The binder, an antibody Fv, covered a patch made up of a helix, a neighbouring strand and a long loop on the sulfur carrier subunit of molybdopterin synthase from Rhodothermales. All structures and binding outcomes here were computed, not measured.

Target: MEGEERGGCWIGPAPDAFRGRPSSPFVQASPHVTVRVLLFDVLRREVGASEVTAEVPDGGTAGLLLDQLAEAHAPVARHRPVVRLAVNRRYVPAETPLADGDEVALITPVSGG

Starting Fv: VH: QVQLVQSGAEVRKPGASTKVSCKASGYTFTYYSMHWVRQAPGQGLEWMGIIQPRSGTATYAQKLQGRVTMTRDTSTSTVYMELSSLRSEDTAVYYCARVLLAVVTESPPLNYWGQGTLVTVSS VL: QSVLTQPSSVSGTPGQRVTISCSGSSSNIGGNSVNWYQQLPGTAPKLLIYGNNNRPSGVPDRFSGSKSGTSASLAISGLQSEDEADYYCAAIDDSLDALVFGGGTKLTVL

Predicted starting complex, target first:
């Protein structure tokens, strides 16, 4: 029940008091938080999605998330030098810690290029 | 840049043990689980187990339970895989591999791999 | 005797589209995502597709993946000689509590 259905659709951190889950070694391999990543403009087009769900290690920052997304998505890697990060609709420095359920937007300044 | 550098090739006799190391660099070692995967000559890939470097907790493939131990040393950013009671069918290339974390998927993707360590078991 | 079944070999000519199948069960592909790995001779595997249909950085867009029911497929369009390699599907198996791989498919470019 935790599978693709939550990862592929935006059903991420629904306000659901219940999550019931298996003790799979892969699910509990390391502590993490789950965030919503919002993609706009060129990133949205080239990644092919307006939103992805990502896991970040407990203690991880917005900058670490960007590094990980660049590993997962070539368009993010290509545009990385100009990407600005916003968490819960506020621009933040890369060192900003992320919390479970955070909304992280990747904003490019390109205006018509 | 992420690197996983493994210890060199080994030749062992049946009944002996082998301990392969995998030194990680270029990322925060304790943040990512590490998997071990082996490949016998001319054969496919076989998952051996997973270790979480932060806690040291490891889980092993049922087939290998009792013969394999995975440990780590956080001060050197190194994971270890020890396989005991070696048999000829344990001859294989042994790989460490790091998970790709920024994605939510049921099956962990392994996006960085060590160069492999050949362990030959022969009498 | 892999948990996930792949053809032992497939072939194609440059420019063609080829597909590699991966057949599993409800305990693995049916409930869990599929990853694909490319292995060039003498090298470590390389992640090619994750989460059924996503490409990590560095993988050309001529590689694509799909999943339906308990089966998955890797497609390679615009086949090139450097695509000659072994290809493995992989998924979690809930019954084994393990990551399982297909037996591998050798792709030959004619």

Numbering is sequential along each chain. Binder residues carry a VH or VL label, and the rest belong to the target.

At the start, CDR-H3 reached from the strand (T53 to P57) to the helix (Q68 to A72), where VH R98 formed a salt bridge with E71. VL Y50 and CDR-L2 met the end of that helix, while hydrophobic side chains from both chains surrounded F26 in the loop.

## Mutant 1: VH E106S

Following VH E106S, the complex showed essentially unchanged predicted binding. Neither glutamate nor serine made a consistent target contact from this CDR-H3 position, so the charge seemed dispensable. New contacts elsewhere, VH Q52 with the P25 backbone and VL D97 with R21, brought no net gain. The starting design remained the running best.

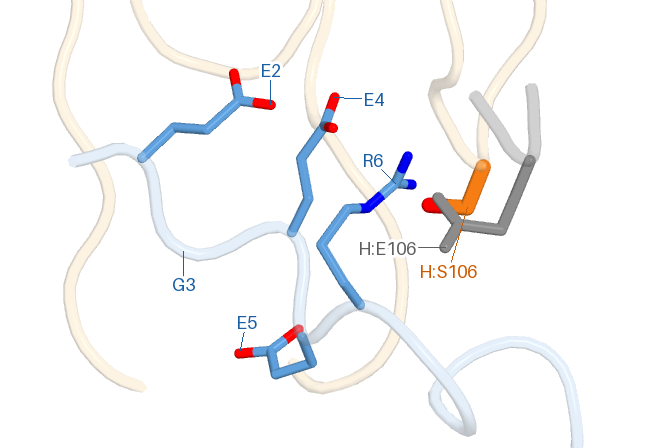
VH E106S with target E2 to R6, showing the old side chain in gray, the new one in orange and target residues in blue. The close-ups each come from a single predicted structure, whose polar contacts are dashed; the text follows the consensus of the predictions, so the two can differ.

## Mutant 2: VH A102G and VL S57E

The variant with VH A102G and VL S57E seemed, in the prediction, to bind more strongly than the running best. In CDR-H3, VH A102 had rested against Q68, whereas glycine made a backbone-to-backbone hydrogen bond with E55, perhaps because its flexibility let the loop approach the strand.

In CDR-L2, VL S57 had hydrogen-bonded to the backbone at the helix end. Glutamate retained only the main-chain bond with E71 and lay against E71 and A77, while VH Y112 lost touch with E71. Neither mutation was tested alone, and both were carried forward.

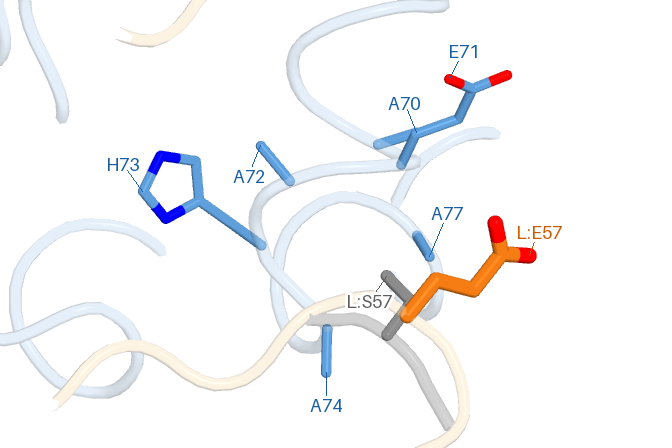
VL S57E with target A70 to A74 and A77.

## Mutant 3: VH R54E and VH E106R

Edited by VH R54E and VH E106R, the binder was expected to bind about as strongly as before. The charge reversal in CDR-H2 traded a hydrogen bond to the D58 backbone for one to S30. VH E106, whose backbone bonded to S24 in the running best, became an arginine with no lasting partner. The pose shifted, and the pair was not kept.

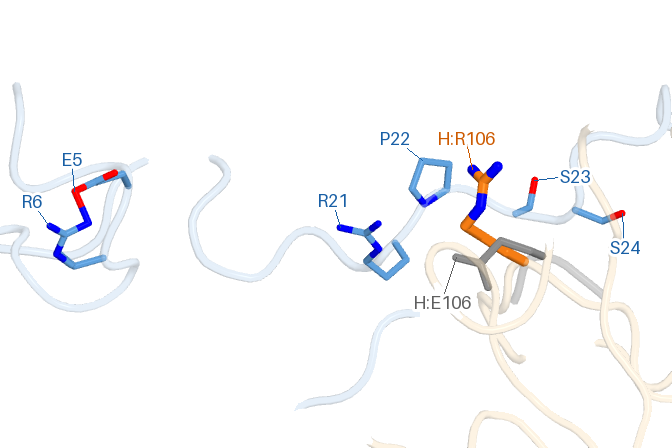
VH E106R with target E5, R6 and R21 to S24.

## Mutant 4: VL G51F and VL R55K

In the variant with VL G51F and VL R55K, the predicted hold on the target was far weaker. VL G51 had no regular target contact, and VL R55 had bonded to A74 backbone to backbone. The mutant could not be placed reliably, so there were no new contacts to interpret. A phenyl ring in place of glycine may have distorted CDR-L2, but the lysine could also have contributed. Both were dropped.

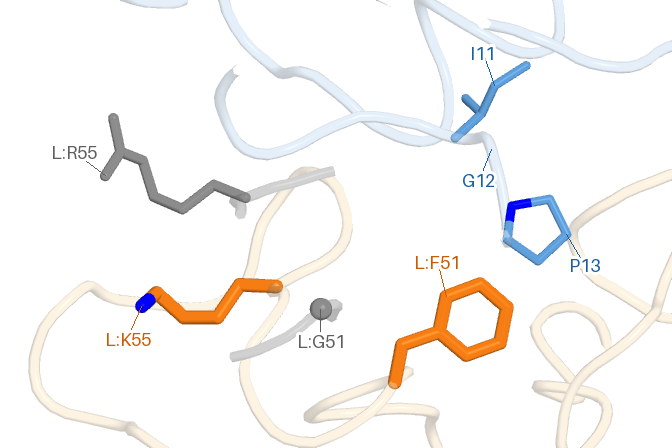
VL R55K and VL G51F with target I11, G12 and P13.

## Mutant 5: VL N52D and VL P56M

Following VL N52D and VL P56M, the modelled complex showed impaired binding. VL position 52 stayed clear of the target either way. VL P56 had brushed E71 through A74, whereas methionine grazed only E71. Next door, VL E57 gained contact with A74 but lost its backbone bond to E71. Proline may have been holding that backbone in position, although this pair could not establish it. Neither mutation was kept.

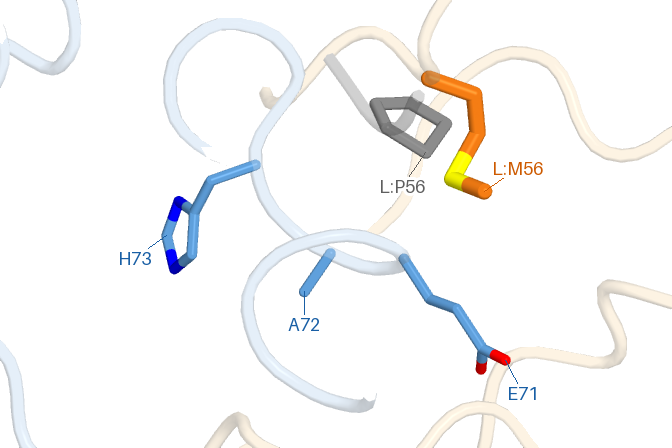
VL P56M with target E71, A72 and H73.

## Mutant 6: VL R55M and VL E57H

The variant with VL R55M and VL E57H appeared to match the running best in predicted binding. Methionine gave up the backbone bond to A74 for glancing contact with A72 and A74, and VH G102 lost its bond to E55. Histidine reproduced glutamate's contacts with E71 and A77, including the backbone bond, suggesting that VL position 57 did not need a negative charge. The running best stood.

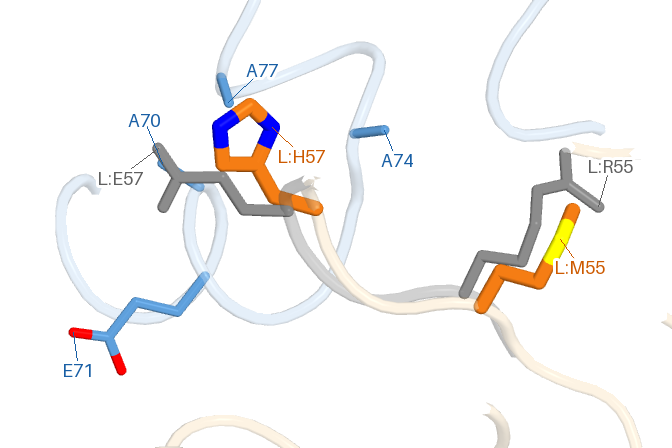
VL E57H and VL R55M with target A70, E71, A74 and A77.

## Mutant 7: VH T59S and VL Y50R

With VH T59S and VL Y50R, the binder was expected to bind far less strongly. The CDR-H2 serine gained contact with P25, and arginine, like the framework tyrosine it replaced, lay against A72 and bonded to its backbone. However, the pose shifted, breaking the backbone bonds from VH G102 to E55 and from VL E57 to E71. A flexible, charged side chain may have supported the helix end less well than a flat ring, though the serine's share was unknown. Both were discarded.

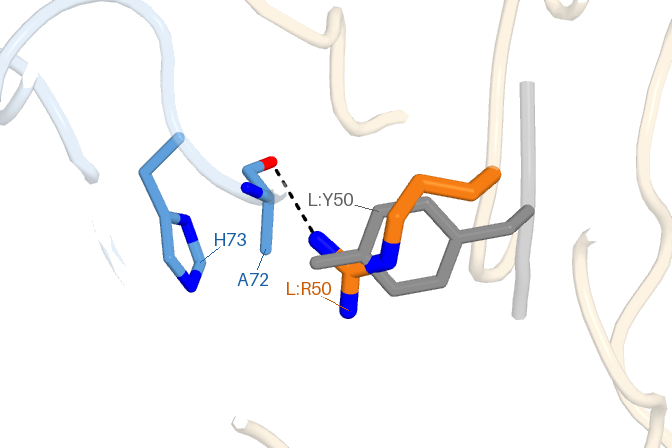
VL Y50R with target A72 and H73.

## Mutant 8: VL P56A

In the VL P56A variant, the computed hold on the target was far weaker. Proline's light contact with the helix end disappeared, the pose moved, and VL E57 lost both its backbone bond to E71 and its contact with A77. Proline's ring restricts the backbone, so its value probably lay in shaping CDR-L2 more than in the little surface it touched. It was retained.

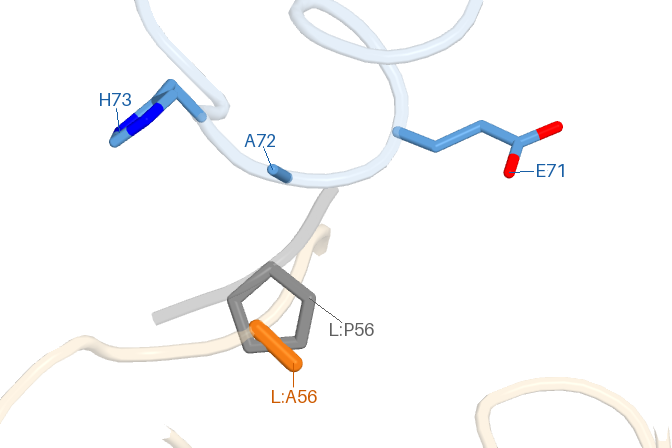
VL P56A with target E71, A72 and H73.

## Mutant 9: VH L100E and VL I92T

Following VH L100E and VL I92T, predicted binding was severely impaired. VH L100 in CDR-H3 had nestled against E71 and A72, and VL I92 in CDR-L3 against P25 and F26. No trustworthy pose emerged for the mutant. Glutamate might have been repelled by E71, and threonine would have offered F26 less hydrophobic surface. Either could explain the loss, and neither was kept.

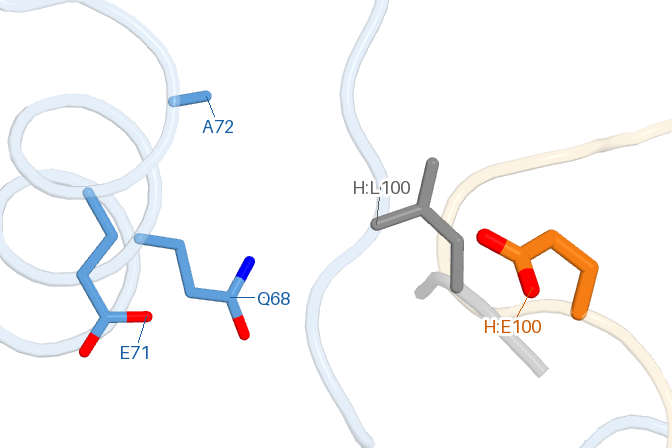
VH L100E with target Q68, E71 and A72.

## Mutant 10: VL N32F

The VL N32F variant was predicted to bind about as strongly as the running best. Neither asparagine nor phenylalanine engaged the target consistently from this CDR-L1 position, so the added hydrophobic surface apparently had nothing to cover. The mutation was left behind.

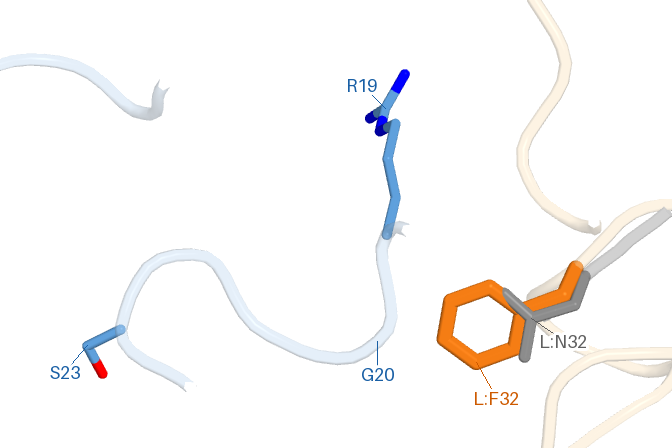
VL N32F with target R19, G20 and S23.

## Mutant 11: VH L101H

Edited by VH L101H, the binder was expected to bind less strongly. This CDR-H3 leucine had sat among Q28, P57 and Q68, where loop, strand and helix meet. Histidine only skimmed Q68, and VH N111 lost its hydrogen bond to E71. A rigid, polar ring seemed a poor fit for this junction, and it was not adopted.

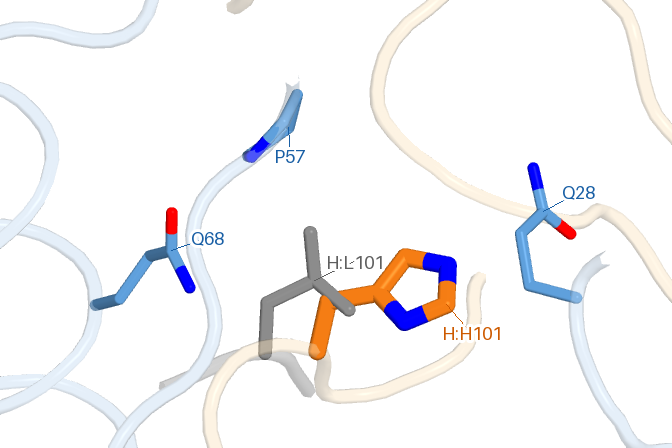
VH L101H with target Q28, P57 and Q68.

## Mutant 12: VH L101Y and VH G102A

In the variant with VH L101Y and VH G102A, the modelled hold on the target was weaker. Tyrosine lost leucine's packing and bonded to Q68 only through its own backbone. The restored alanine returned to Q68 at the expense of the E55 backbone bond, and VH N111 again let go of E71. Extra bulk may have crowded this part of CDR-H3, though the two effects could not be separated. The running best was unchanged.

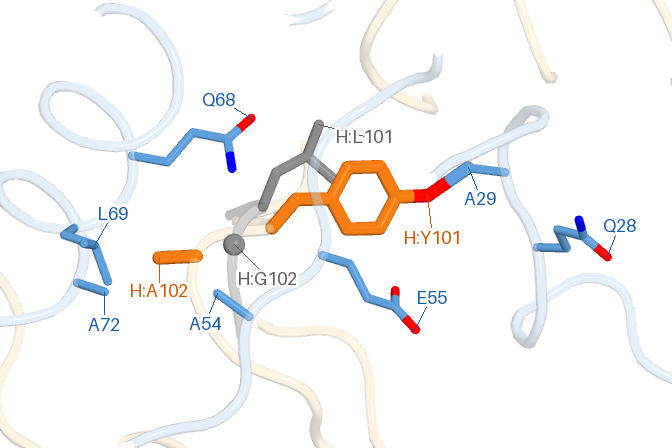
VH L101Y and VH G102A with target residues including Q28, E55, Q68 and A72.

## Mutant 13: VH Y31M and VH P108L

Following VH Y31M and VH P108L, the complex showed poorer predicted binding. In CDR-H1, tyrosine had covered both P57 and L64, but methionine reached only L64. In CDR-H3, leucine touched F26 as proline had. The pose shifted and the VH N111 bond to E71 was lost, although VH Y32 picked up L64 and VL E57 picked up A74. Losing either the broad aromatic face or the proline's stiffness could have been responsible. Both mutations were dropped.

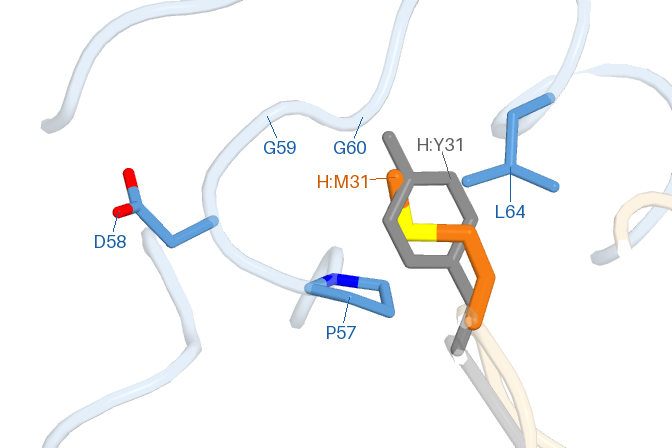
VH Y31M with target P57 to G60 and L64.

## Mutant 14: VL P56I

The VL P56I variant seemed, in the prediction, to bind far less strongly than the running best. Of proline's neighbours at the helix end, isoleucine grazed only E71. The pose moved and the backbone bonds of VL E57 and VH G102 broke, despite new contacts with A72 and A74. Methionine, alanine and isoleucine had now all cost the VL E57 bond to E71, pointing to proline's geometry rather than its hydrophobicity. Proline stayed.

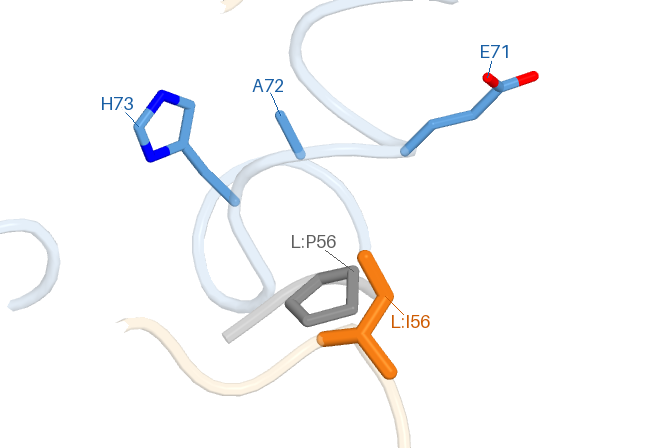
VL P56I with target E71, A72 and H73.

## Mutant 15: VH L101G

With VH L101G, the binder was expected to bind more strongly. Glycine gave up leucine's packing against Q28, P57 and Q68, retaining only a faint contact with Q68. However, VH Y32 now touched P57 and hydrogen-bonded to Q68, and VH Y112 replaced VH N111 in bonding to E71.

Removing the side chain probably let neighbouring residues settle closer, which would also fit the poorer results with histidine and tyrosine. The VH N111 bond was lost in all three mutants, so it could not explain their differences. This became the running best.

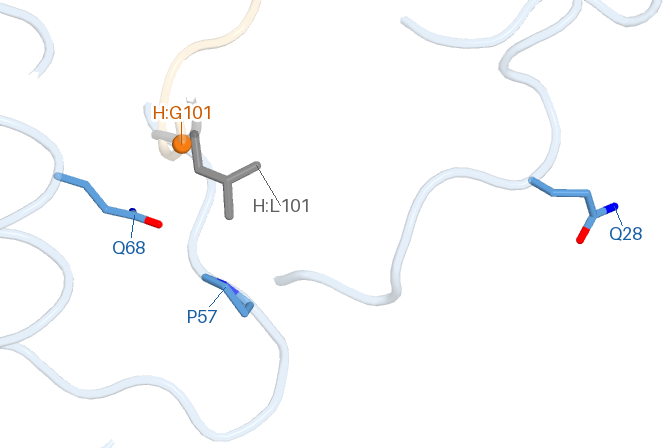
VH L101G with target Q28, P57 and Q68.

## Mutant 16: VH V104A and VH E106P

In the variant with VH V104A and VH E106P, the predicted hold on the target was stronger. Alanine kept valine's contacts along T53, A54 and E55 but no longer reached F18. Proline replaced a salt bridge to R19, seen in the running best, with light contact to A17 and F26.

The pose shifted, and VH S33 in CDR-H1 formed hydrogen bonds with the V27 and Q28 backbone. Meanwhile, VH H35 and VH I50 left F26, and VH Y32 left P57. A trimmer, stiffer CDR-H3 may have allowed this new seating. The mutations were carried forward together.

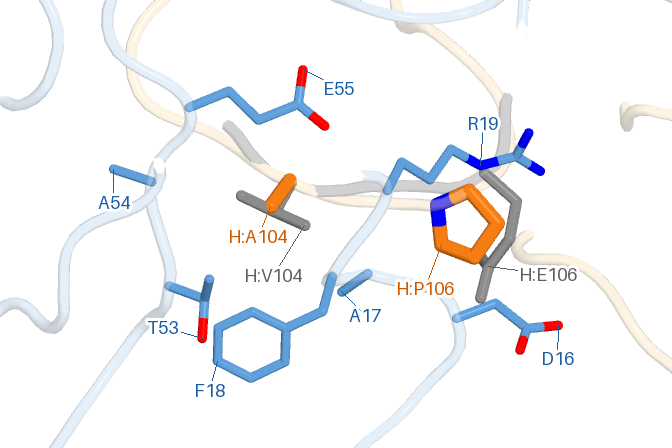
VH V104A and VH E106P with target D16 to R19 and T53 to E55.

## Mutant 17: VH A104T

Following VH A104T, the modelled complex showed impaired binding. Threonine touched the same strand residues as alanine, but the pose shifted and VH S33 lost its bonds to V27 and Q28. Gains from VH I50 to F26, VH Q52 to S30 and VH G102 to E55 did not compensate. Threonine is branched like valine, and the VH S33 bonds appeared with neither, suggesting that they needed a small residue here. Alanine was retained.

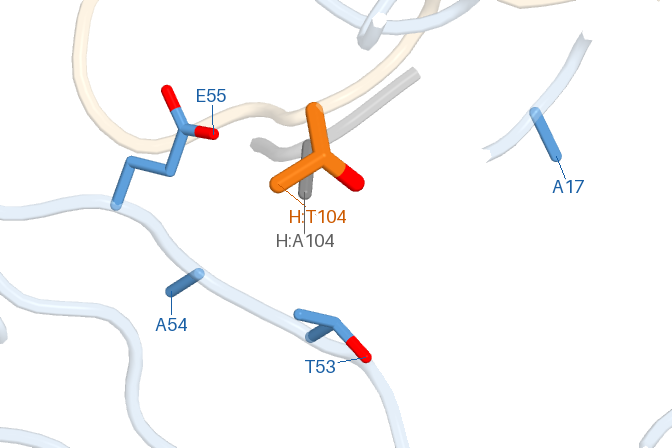
VH A104T with target A17 and T53 to E55.

## What this target wanted

The best design overall was mutant 16, carrying VH L101G, VH A102G, VH V104A, VH E106P and VL S57E. Its interface was modelled with confidence, and its predicted binding was far better than at the start.

Final Fv: VH: QVQLVQSGAEVRKPGASTKVSCKASGYTFTYYSMHWVRQAPGQGLEWMGIIQPRSGTATYAQKLQGRVTMTRDTSTSTVYMELSSLRSEDTAVYYCARVLGGVATPSPPLNYWGQGTLVTVSS VL: QSVLTQPSSVSGTPGQRVTISCSGSSSNIGGNSVNWYQQLPGTAPKLLIYGNNNRPEGVPDRFSGSKSGTSASLAISGLQSEDEADYYCAAIDDSLDALVFGGGTKLTVL

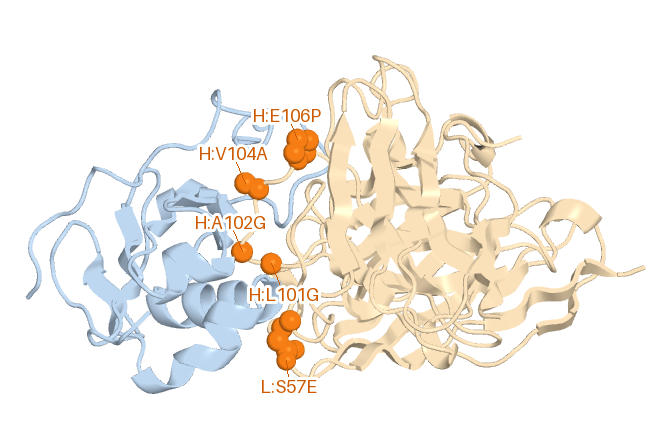
The whole final complex, with the target in pale blue, the binder in pale orange and side chains that differ from the start as orange spheres.

At the helix, the predictions favored hydrophobic VH L100 against E71 and A72, and aromatic VL Y50 against A72. E71 also took a salt bridge from VH R98 and a hydrogen bond from VH Y112, neither of which was mutated. The clearest preference was for VL P56, apparently to position the backbone of VL residue 57, where either glutamate or histidine could serve.

Between helix, strand and loop, they favored small CDR-H3 residues and backbone hydrogen bonds. VH G101 left room, VH G102 bonded to Q28 and Q68, VH V103 paired with the E55 backbone, and VH A104 lay along the strand, with VH P106 possibly stiffening the turn. Nearby, aromatic VH Y31 covered P57 and L64. The target loop took polar contacts to its backbone from VH S33 and VH Q52, with hydrophobic cover for F26 from VH W47, VH P108 and VL I92.

The predictions argued against replacing VL P56, putting a ring at VH position 101 or enlarging VH A104 to threonine. Less certainly, since these came in pairs, they also disfavored charge at VH position 100 or VL position 50, polarity at VL position 92 and bulk at VL position 51.